Shaping a minibinder against a helix-turn-helix regulator

The surface this binder covers is mostly helical, a patch of leucine, isoleucine, methionine and phenylalanine side chains bordered by charged groups and short loops. It belongs to a helix-turn-helix transcriptional regulator from Burkholderiaceae, possibly just one domain of the protein.

Target sequence: MNSNDDDALGALEMRMRAIVAENIRAARARRALSQDEMAELAGVHRNYLGSIEREQRNISIESLCKLALALGCEPFELLQTDFTPRRQ

Starting binder, 93 residues: SSESESEAEKRELIAKLKEIMEAMILLFKDVDSSEVQRELSKMEDVVDELEDADEDDVEEQAEILEDAGMDKESLKEFFQAAVRIALRQRQQQ

Structure prediction before any mutation:
Amino acid sequence: MNSNDDDALGALEMRMRAIVAENIRAARARRALSQDEMAELAGVHRNYLGSIEREQRNISIESLCKLALALGCEPFELLQTDFTPRRQ
Amino acid sequence: SSESESEAEKRELIAKLKEIMEAMILLFKDVDSSEVQRELSKMEDVVDELEDADEDDVEEQAEILEDAGMDKESLKEFFQAAVRIALRQRQQQ
Repeated sequence: MNSNDDDALGALEMRMRAIVAENIRAARARRALSQDEMAELAGVHRNYLGSIEREQRNISIESLCKLALALGCEPFELLQTDFTPRRQ
Repeated sequence: SSESESEAEKRELIAKLKEIMEAMILLFKDVDSSEVQRELSKMEDVVDELEDADEDDVEEQAEILEDAGMDKESLKEFFQAAVRIALRQRQQQ
């Protein structure tokens, strides 16, 4: 709980994966982009994007920035659970 | 309207800030910068304090964040600086 528990770190990783995946799927849907189209725009491999959206992989700093750029949003916005558009 | 609506909005903001801090701790874990790691350590302490606080005591939780200077603007500024440091270090390899 308030300790240096390995289970707490694993739970945190699962939470971050879920937040990022959900935001990417929602932002991609708003842009009407397929996974293939988004992977091409961002310059990432389609299998990598798929694994992120399936919550099977932690996103790297570089990929977070690439995907945010392709989606037209700020990278930190992909880390928030409450997805509210701010900049049109 | 009622205090429960205002309290719910504050509780949601606190939860969002905590989740952002947790995500940044993980995202920047391996960045080779004492400045970044020092700030991550502060965020770890804040997250621990929030988890120890009474879940229903929104005022206590808000004070923990305020005393630590953990608001959305400050976290965004740190995020941007840490990303710049991380990407620049990779470029120098």

The binder meets the target mainly through its first and fourth helices. Each variant is made from the current lead, the best design so far, and compared with it. Nothing here has been tested at the bench: all structures and effects on binding are model predictions.

Q: What does F28M/V83A do to the starting design?

A: It ranks lower. The binder's Phe28, in helix 1, and Val83, in helix 4, both rest against the target's Ile61. Met28 only grazes that residue, and Ala83 just brushes it and the target's Cys65. A looser hydrophobic fit around Ile61 is a plausible cause, though the two changes cannot be separated.

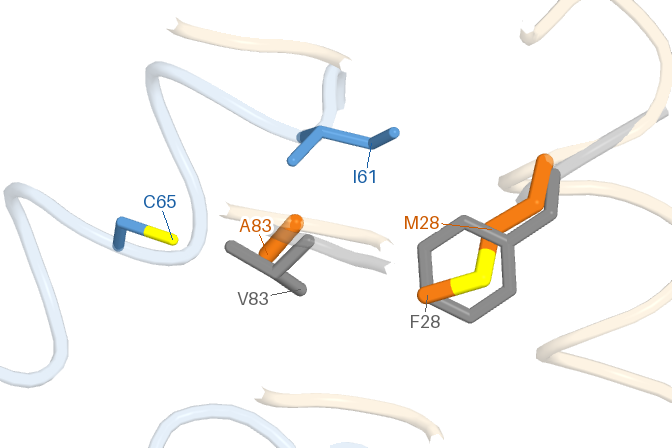
F28M and V83A beside the target's Ile61 and Cys65, with old side chains in gray, new ones in orange and target residues in blue. In every panel, a dashed line is a polar contact in that particular model; a bond that most other predictions lack is treated as absent in the text.

Q: How does E22L/K76F fare?

A: This variant is expected to be a much weaker binder. Leu22 in helix 1 touches the target's Leu12, as the glutamate did, and the new phenylalanine in helix 4 meets the target's Phe76, as the lysine did. Two charged side chains become greasy without finding new partners, but the contacts do not explain so large a drop.

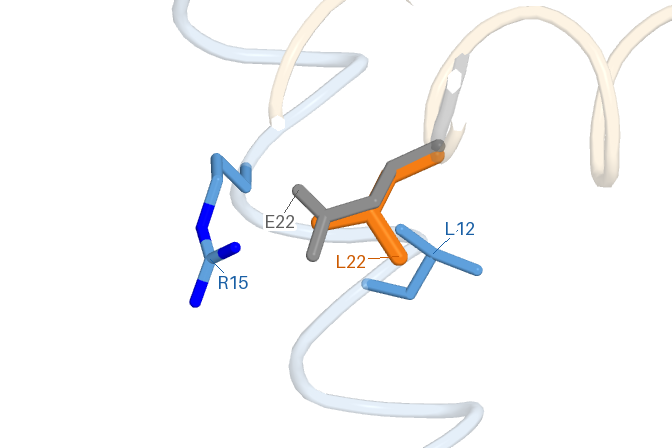
E22L with the target's Leu12 and Arg15.

Q: What about E22I alone?

A: It ranks about level, so the starting design stays the current lead. Ile22 keeps the contact with the target's Leu12. Nearby, the binder's Glu19 loses its hydrogen bond to the target's Thr81, and the binder's Ile20 leaves the target's Gln80. Position 22 appears to tolerate a hydrophobic residue without any net benefit.

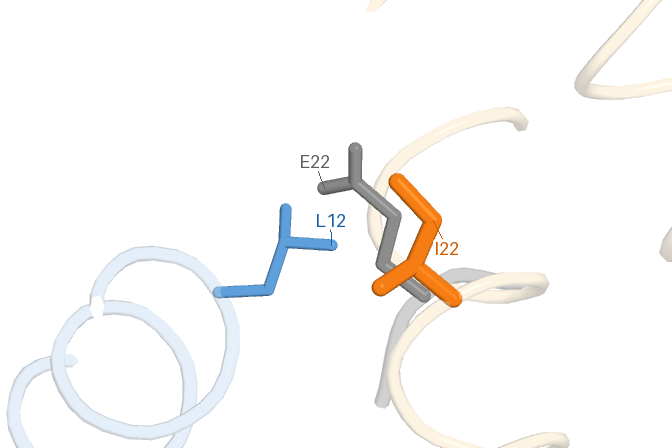
E22I next to the target's Leu12.

Q: What happens with E51Q/K76F?

A: The variant ranks lower. Binder position 51, in helix 2, makes no lasting contact with the target as either residue, while position 76 again touches the target's Phe76 before and after. K76F has now appeared in two lower-ranked variants, which makes it a suspect, although it has not been tried alone.

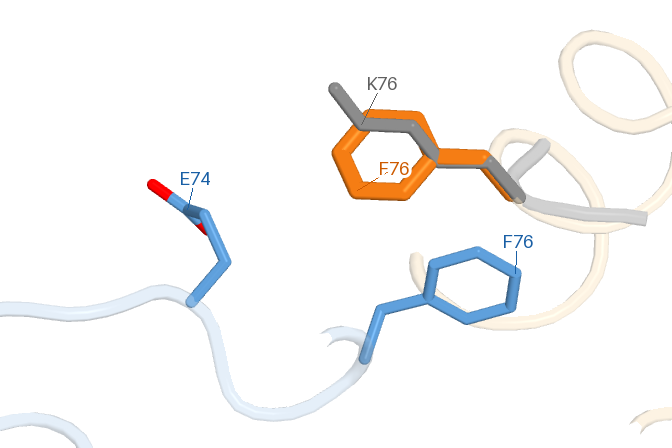
K76F near the target's Glu74 and Phe76.

Q: How does L26V compare?

A: It is expected to be a stronger binder, and it becomes the current lead. In the binder's first helix, Val26 touches the target's Leu12, Glu13 and Met16, just as leucine did. The contacts alone do not account for the gain, but the shorter side chain may sit more comfortably against this target helix.

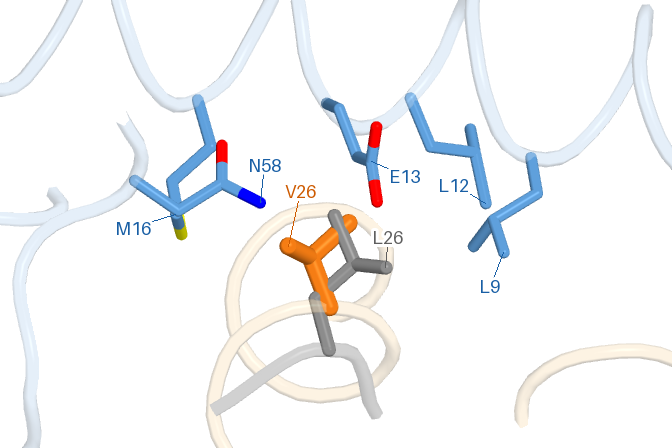
L26V among the target's Leu9, Leu12, Glu13, Met16 and Asn58.

Q: What is the effect of I25D?

A: It ranks far lower. Ile25, in the binder's first helix, leans on the target's Leu12, and aspartate gives up that contact. A short, charged side chain is a poor partner for leucine and also tends to destabilize a helix. The disturbance seems to spread: despite some new contacts elsewhere, the binder's Ile20 and Lys76 both lose the target's Phe76.

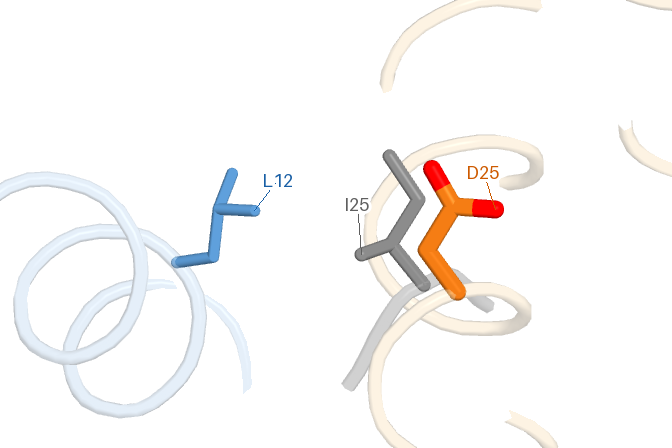
I25D beside the target's Leu12.

Q: Where does K16S/A23N land?

A: It ranks higher, and both helix 1 changes are carried forward. Asn23 keeps alanine's contacts with the target's Met16 and Leu79 and adds a hydrogen bond to the backbone of that leucine. The binder's Lys16 only skimmed the target's Thr81 and Asp82, and Ser16 is similarly marginal beside the target's Gln80. The binder's Glu12 also no longer sits near the like charge of the target's Asp82. The new hydrogen bond is an appealing explanation, but either change could be responsible.

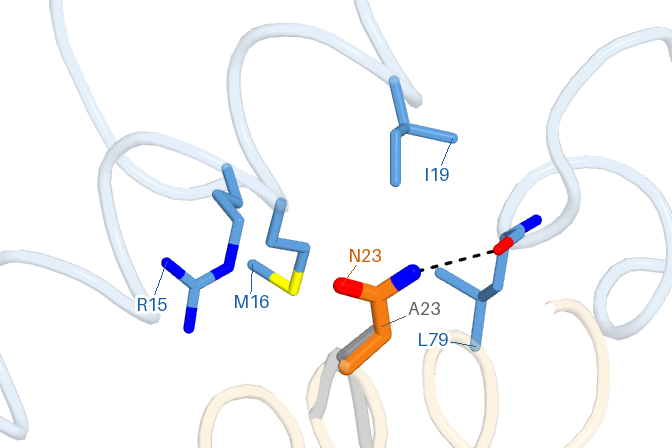
A23N with the target's Arg15, Met16, Ile19 and Leu79.

Q: What comes of A8K/E44A?

A: The result is expected to be a much weaker binder. Neither position, in the binder's first and second helices, holds a contact with the target before or after. The binder's Ala86 slips off the target's Ile61, but that hardly explains the size of the loss. An effect on the binder's own fold or charge balance is possible.

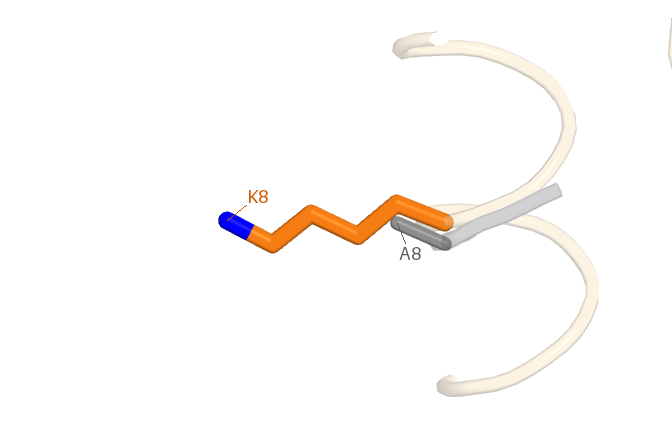
A8K, with no target residue close enough to be drawn.

Q: And I14A/E19V?

A: This pair ranks higher and becomes the current lead. Both changes are in the binder's first helix, where position 14 stays clear of the target. The binder's Glu19 touched the target's Ile19 and Thr81, hydrogen bonding to the threonine, whereas Val19 keeps only a nonpolar contact with Thr81. Lost bonds do not explain a gain. Perhaps valine avoids the cost of partly burying a charge, or alanine suits the helix better at position 14.

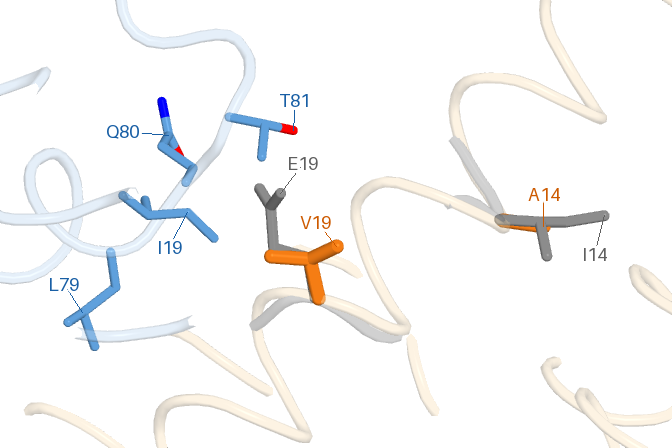
E19V and I14A, shown with the target's Ile19, Leu79, Gln80 and Thr81.

Q: What does F79W do?

A: It ranks far lower. The binder's Phe79, in helix 4, nestles among the target's Leu64, Pro75, Phe76 and Leu79. Tryptophan keeps the others but loses the target's Phe76, as does the binder's Lys72. The larger ring probably fits this hydrophobic pocket badly enough to shift its neighbors.

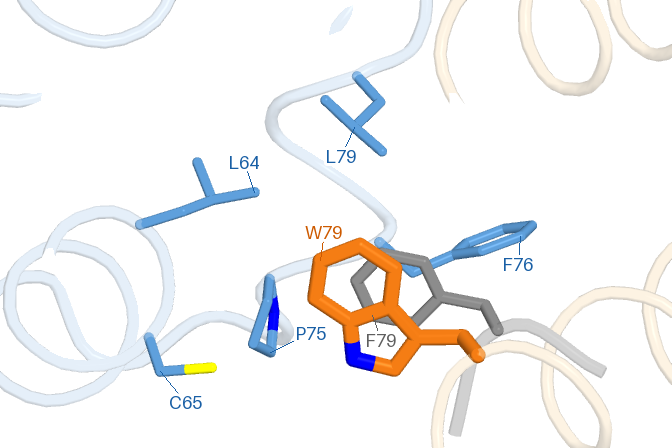
F79W among the target's Leu64, Cys65, Pro75, Phe76 and Leu79.

Q: How does F28V/V31L turn out?

A: A much weaker binder is expected. Val28 still reaches the target's Ile61, but with far less surface to offer than phenylalanine. In the following binder loop, Val31 brushed Ile61 and Leu31 no longer does. New contacts elsewhere, such as the binder's Met24 with the target's Phe76, do not compensate. Thinner cover for Ile61 may again be the trouble.

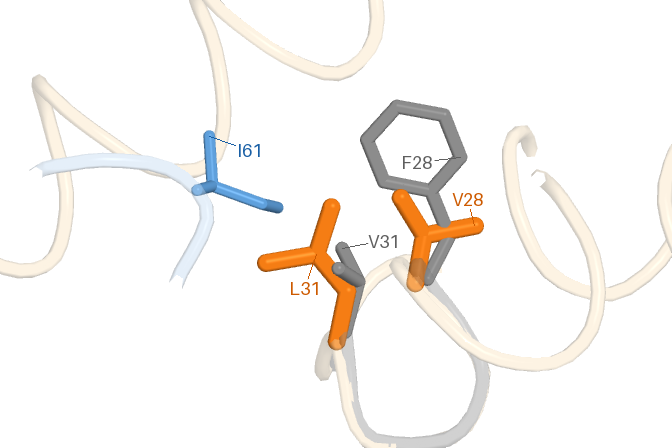
F28V and V31L near the target's Ile61.

Q: What about N23Y?

A: The variant ranks far lower. The binder's Tyr23 keeps the target's Met16 and Leu79 and extends to its Leu12, Arg15 and Ile19, but the backbone hydrogen bond disappears, and the binder's Lys29 loses the target's Leu9. Alanine managed here without that bond, so crowding by the large ring is a likely part of the cost. Touching more residues need not mean fitting better.

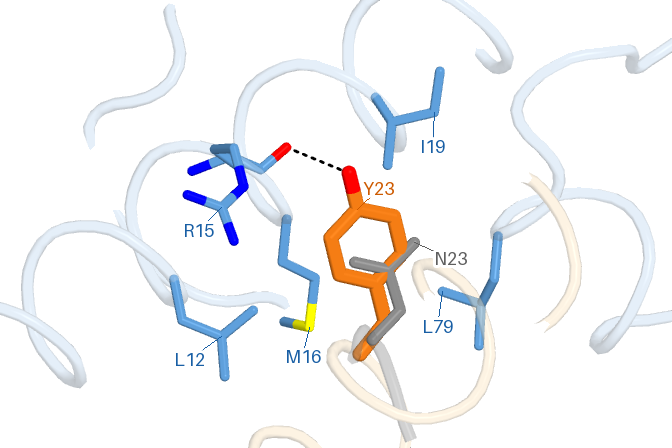
N23Y with the target's Leu12, Arg15, Met16, Ile19 and Leu79.

Q: How does F28N/A86P compare?

A: It ranks far lower, and the model cannot place it reliably on the target. In the current lead, the binder's Phe28 lies against the target's Ile61, and its Ala86 grazes the same residue. There are no trustworthy new contacts to read, but asparagine removes a hydrophobic ring and proline tends to break helices, here helix 4. Either could be damaging.

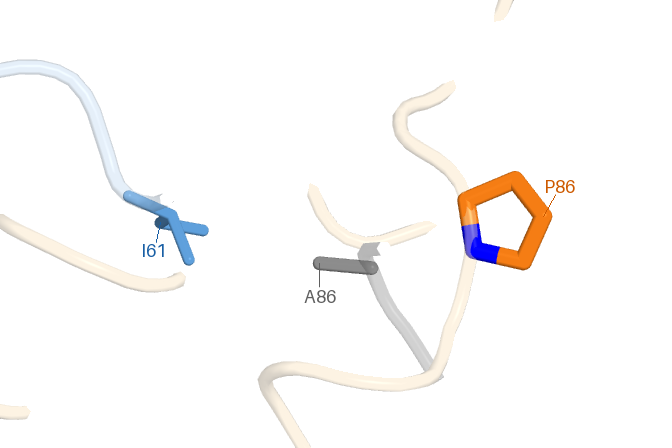
A86P near the target's Ile61, with the variant overlaid on the earlier design's pose.

Q: What happens with L27E/F28L?

A: This one is expected to be a much weaker binder, and its position on the target is also uncertain. In the current lead, the binder's Leu27 meets the target's Ile61 and Leu64, with Phe28 alongside on Ile61. Glutamate would push a charge into that greasy patch while leucine shrinks the side chain next door, a plausible but unconfirmed explanation.

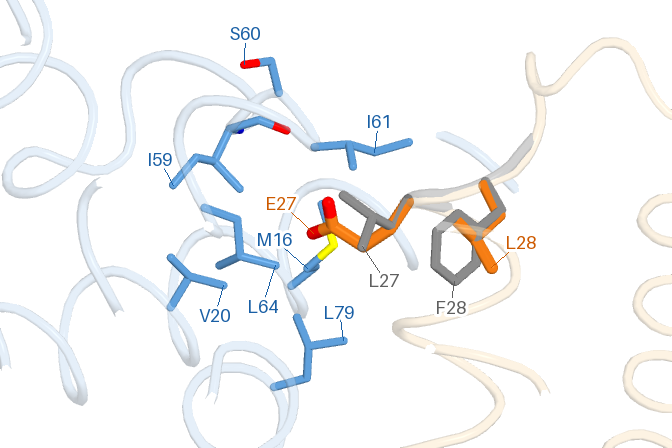
L27E and F28L, overlaid on the earlier design's pose, with target residues including Met16, Ile61, Leu64 and Leu79.

Q: Where does L75V/F79I land?

A: It ranks far lower. In the binder's fourth helix, Leu75 touched the target's Phe76, and valine falls short of it. Ile79 retains that phenylalanine but loses the target's Leu64, Pro75 and Leu79, so the pocket looks underfilled. Together with F79W, this suggests that phenylalanine is well matched to the space, although L75V may share the blame.

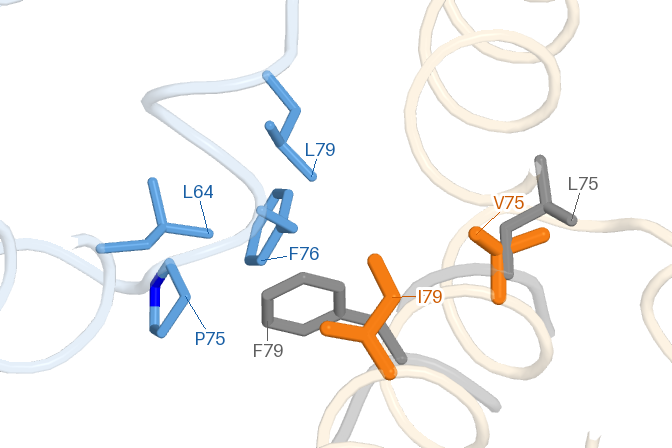
F79I and L75V with the target's Leu64, Pro75, Phe76 and Leu79.

Q: What is the effect of E22M/L75F?

A: It ranks lower. In the current lead, the binder's Glu22 touches the target's Leu12 and forms a salt bridge with its Arg15, and methionine keeps only the leucine contact. The binder's Phe75 fails to hold the target's Phe76, which the binder's Ile20 also loses. Either loss could matter, though the neutral E22I result on the starting design cautions against blaming position 22 alone.

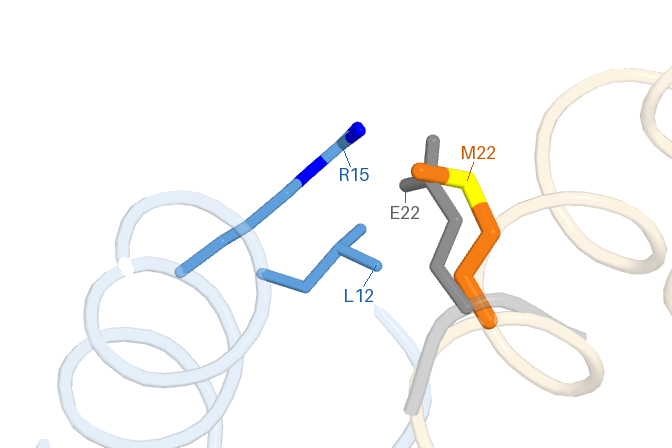
E22M beside the target's Leu12 and Arg15.

The best design overall carries I14A/K16S/E19V/A23N/L26V, all in the first helix. It ranks far higher than the starting design, and its interface is predicted with confidence.

Final sequence: SSESESEAEKRELAASLKVIMENMIVLFKDVDSSEVQRELSKMEDVVDELEDADEDDVEEQAEILEDAGMDKESLKEFFQAAVRIALRQRQQQ

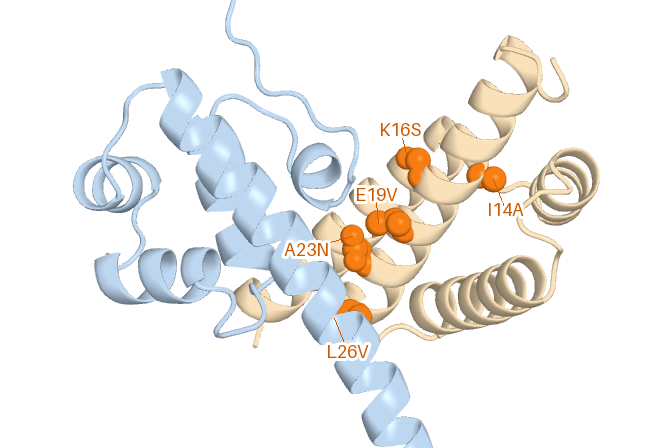
The whole final complex, with the target in pale blue, the binder in pale orange and side chains that differ from the start as orange spheres.

So what does this target want? The predictions favor a closely fitted hydrophobic center. The binder's Phe79 fills the pocket formed by the target's Leu64, Pro75, Phe76 and Leu79, while the binder's Leu27, Phe28 and Val83 cover the target's Ile61. Every variant that replaces Phe28 ranks lower, though always with a second change. Around the target's Phe76, the best design keeps Ile20, Lys72, Leu75 and Lys76.

Along the binder's first helix, the predictions favor modest side chains: valine at 26 against the target's Leu12 and Met16, and isoleucine over aspartate at 25. Asn23, bonded to the backbone of the target's Leu79, and Val19, beside the target's Thr81, also belong to the best design, but each arrives with a partner change. At the edges, the binder's Glu22, Lys72 and Arg90 pair with the target's Arg15, Asp82 and Glu62, respectively.

The predictions argue against bulky rings at binder position 23, a larger or smaller residue at 79, charges at 25 or 27, and proline in helix 4, with the caveat that several of these come from paired changes. Swapping charged residues for greasy ones at 22 or 76 brings no predicted gain, and even positions away from the target cannot be assumed free to change.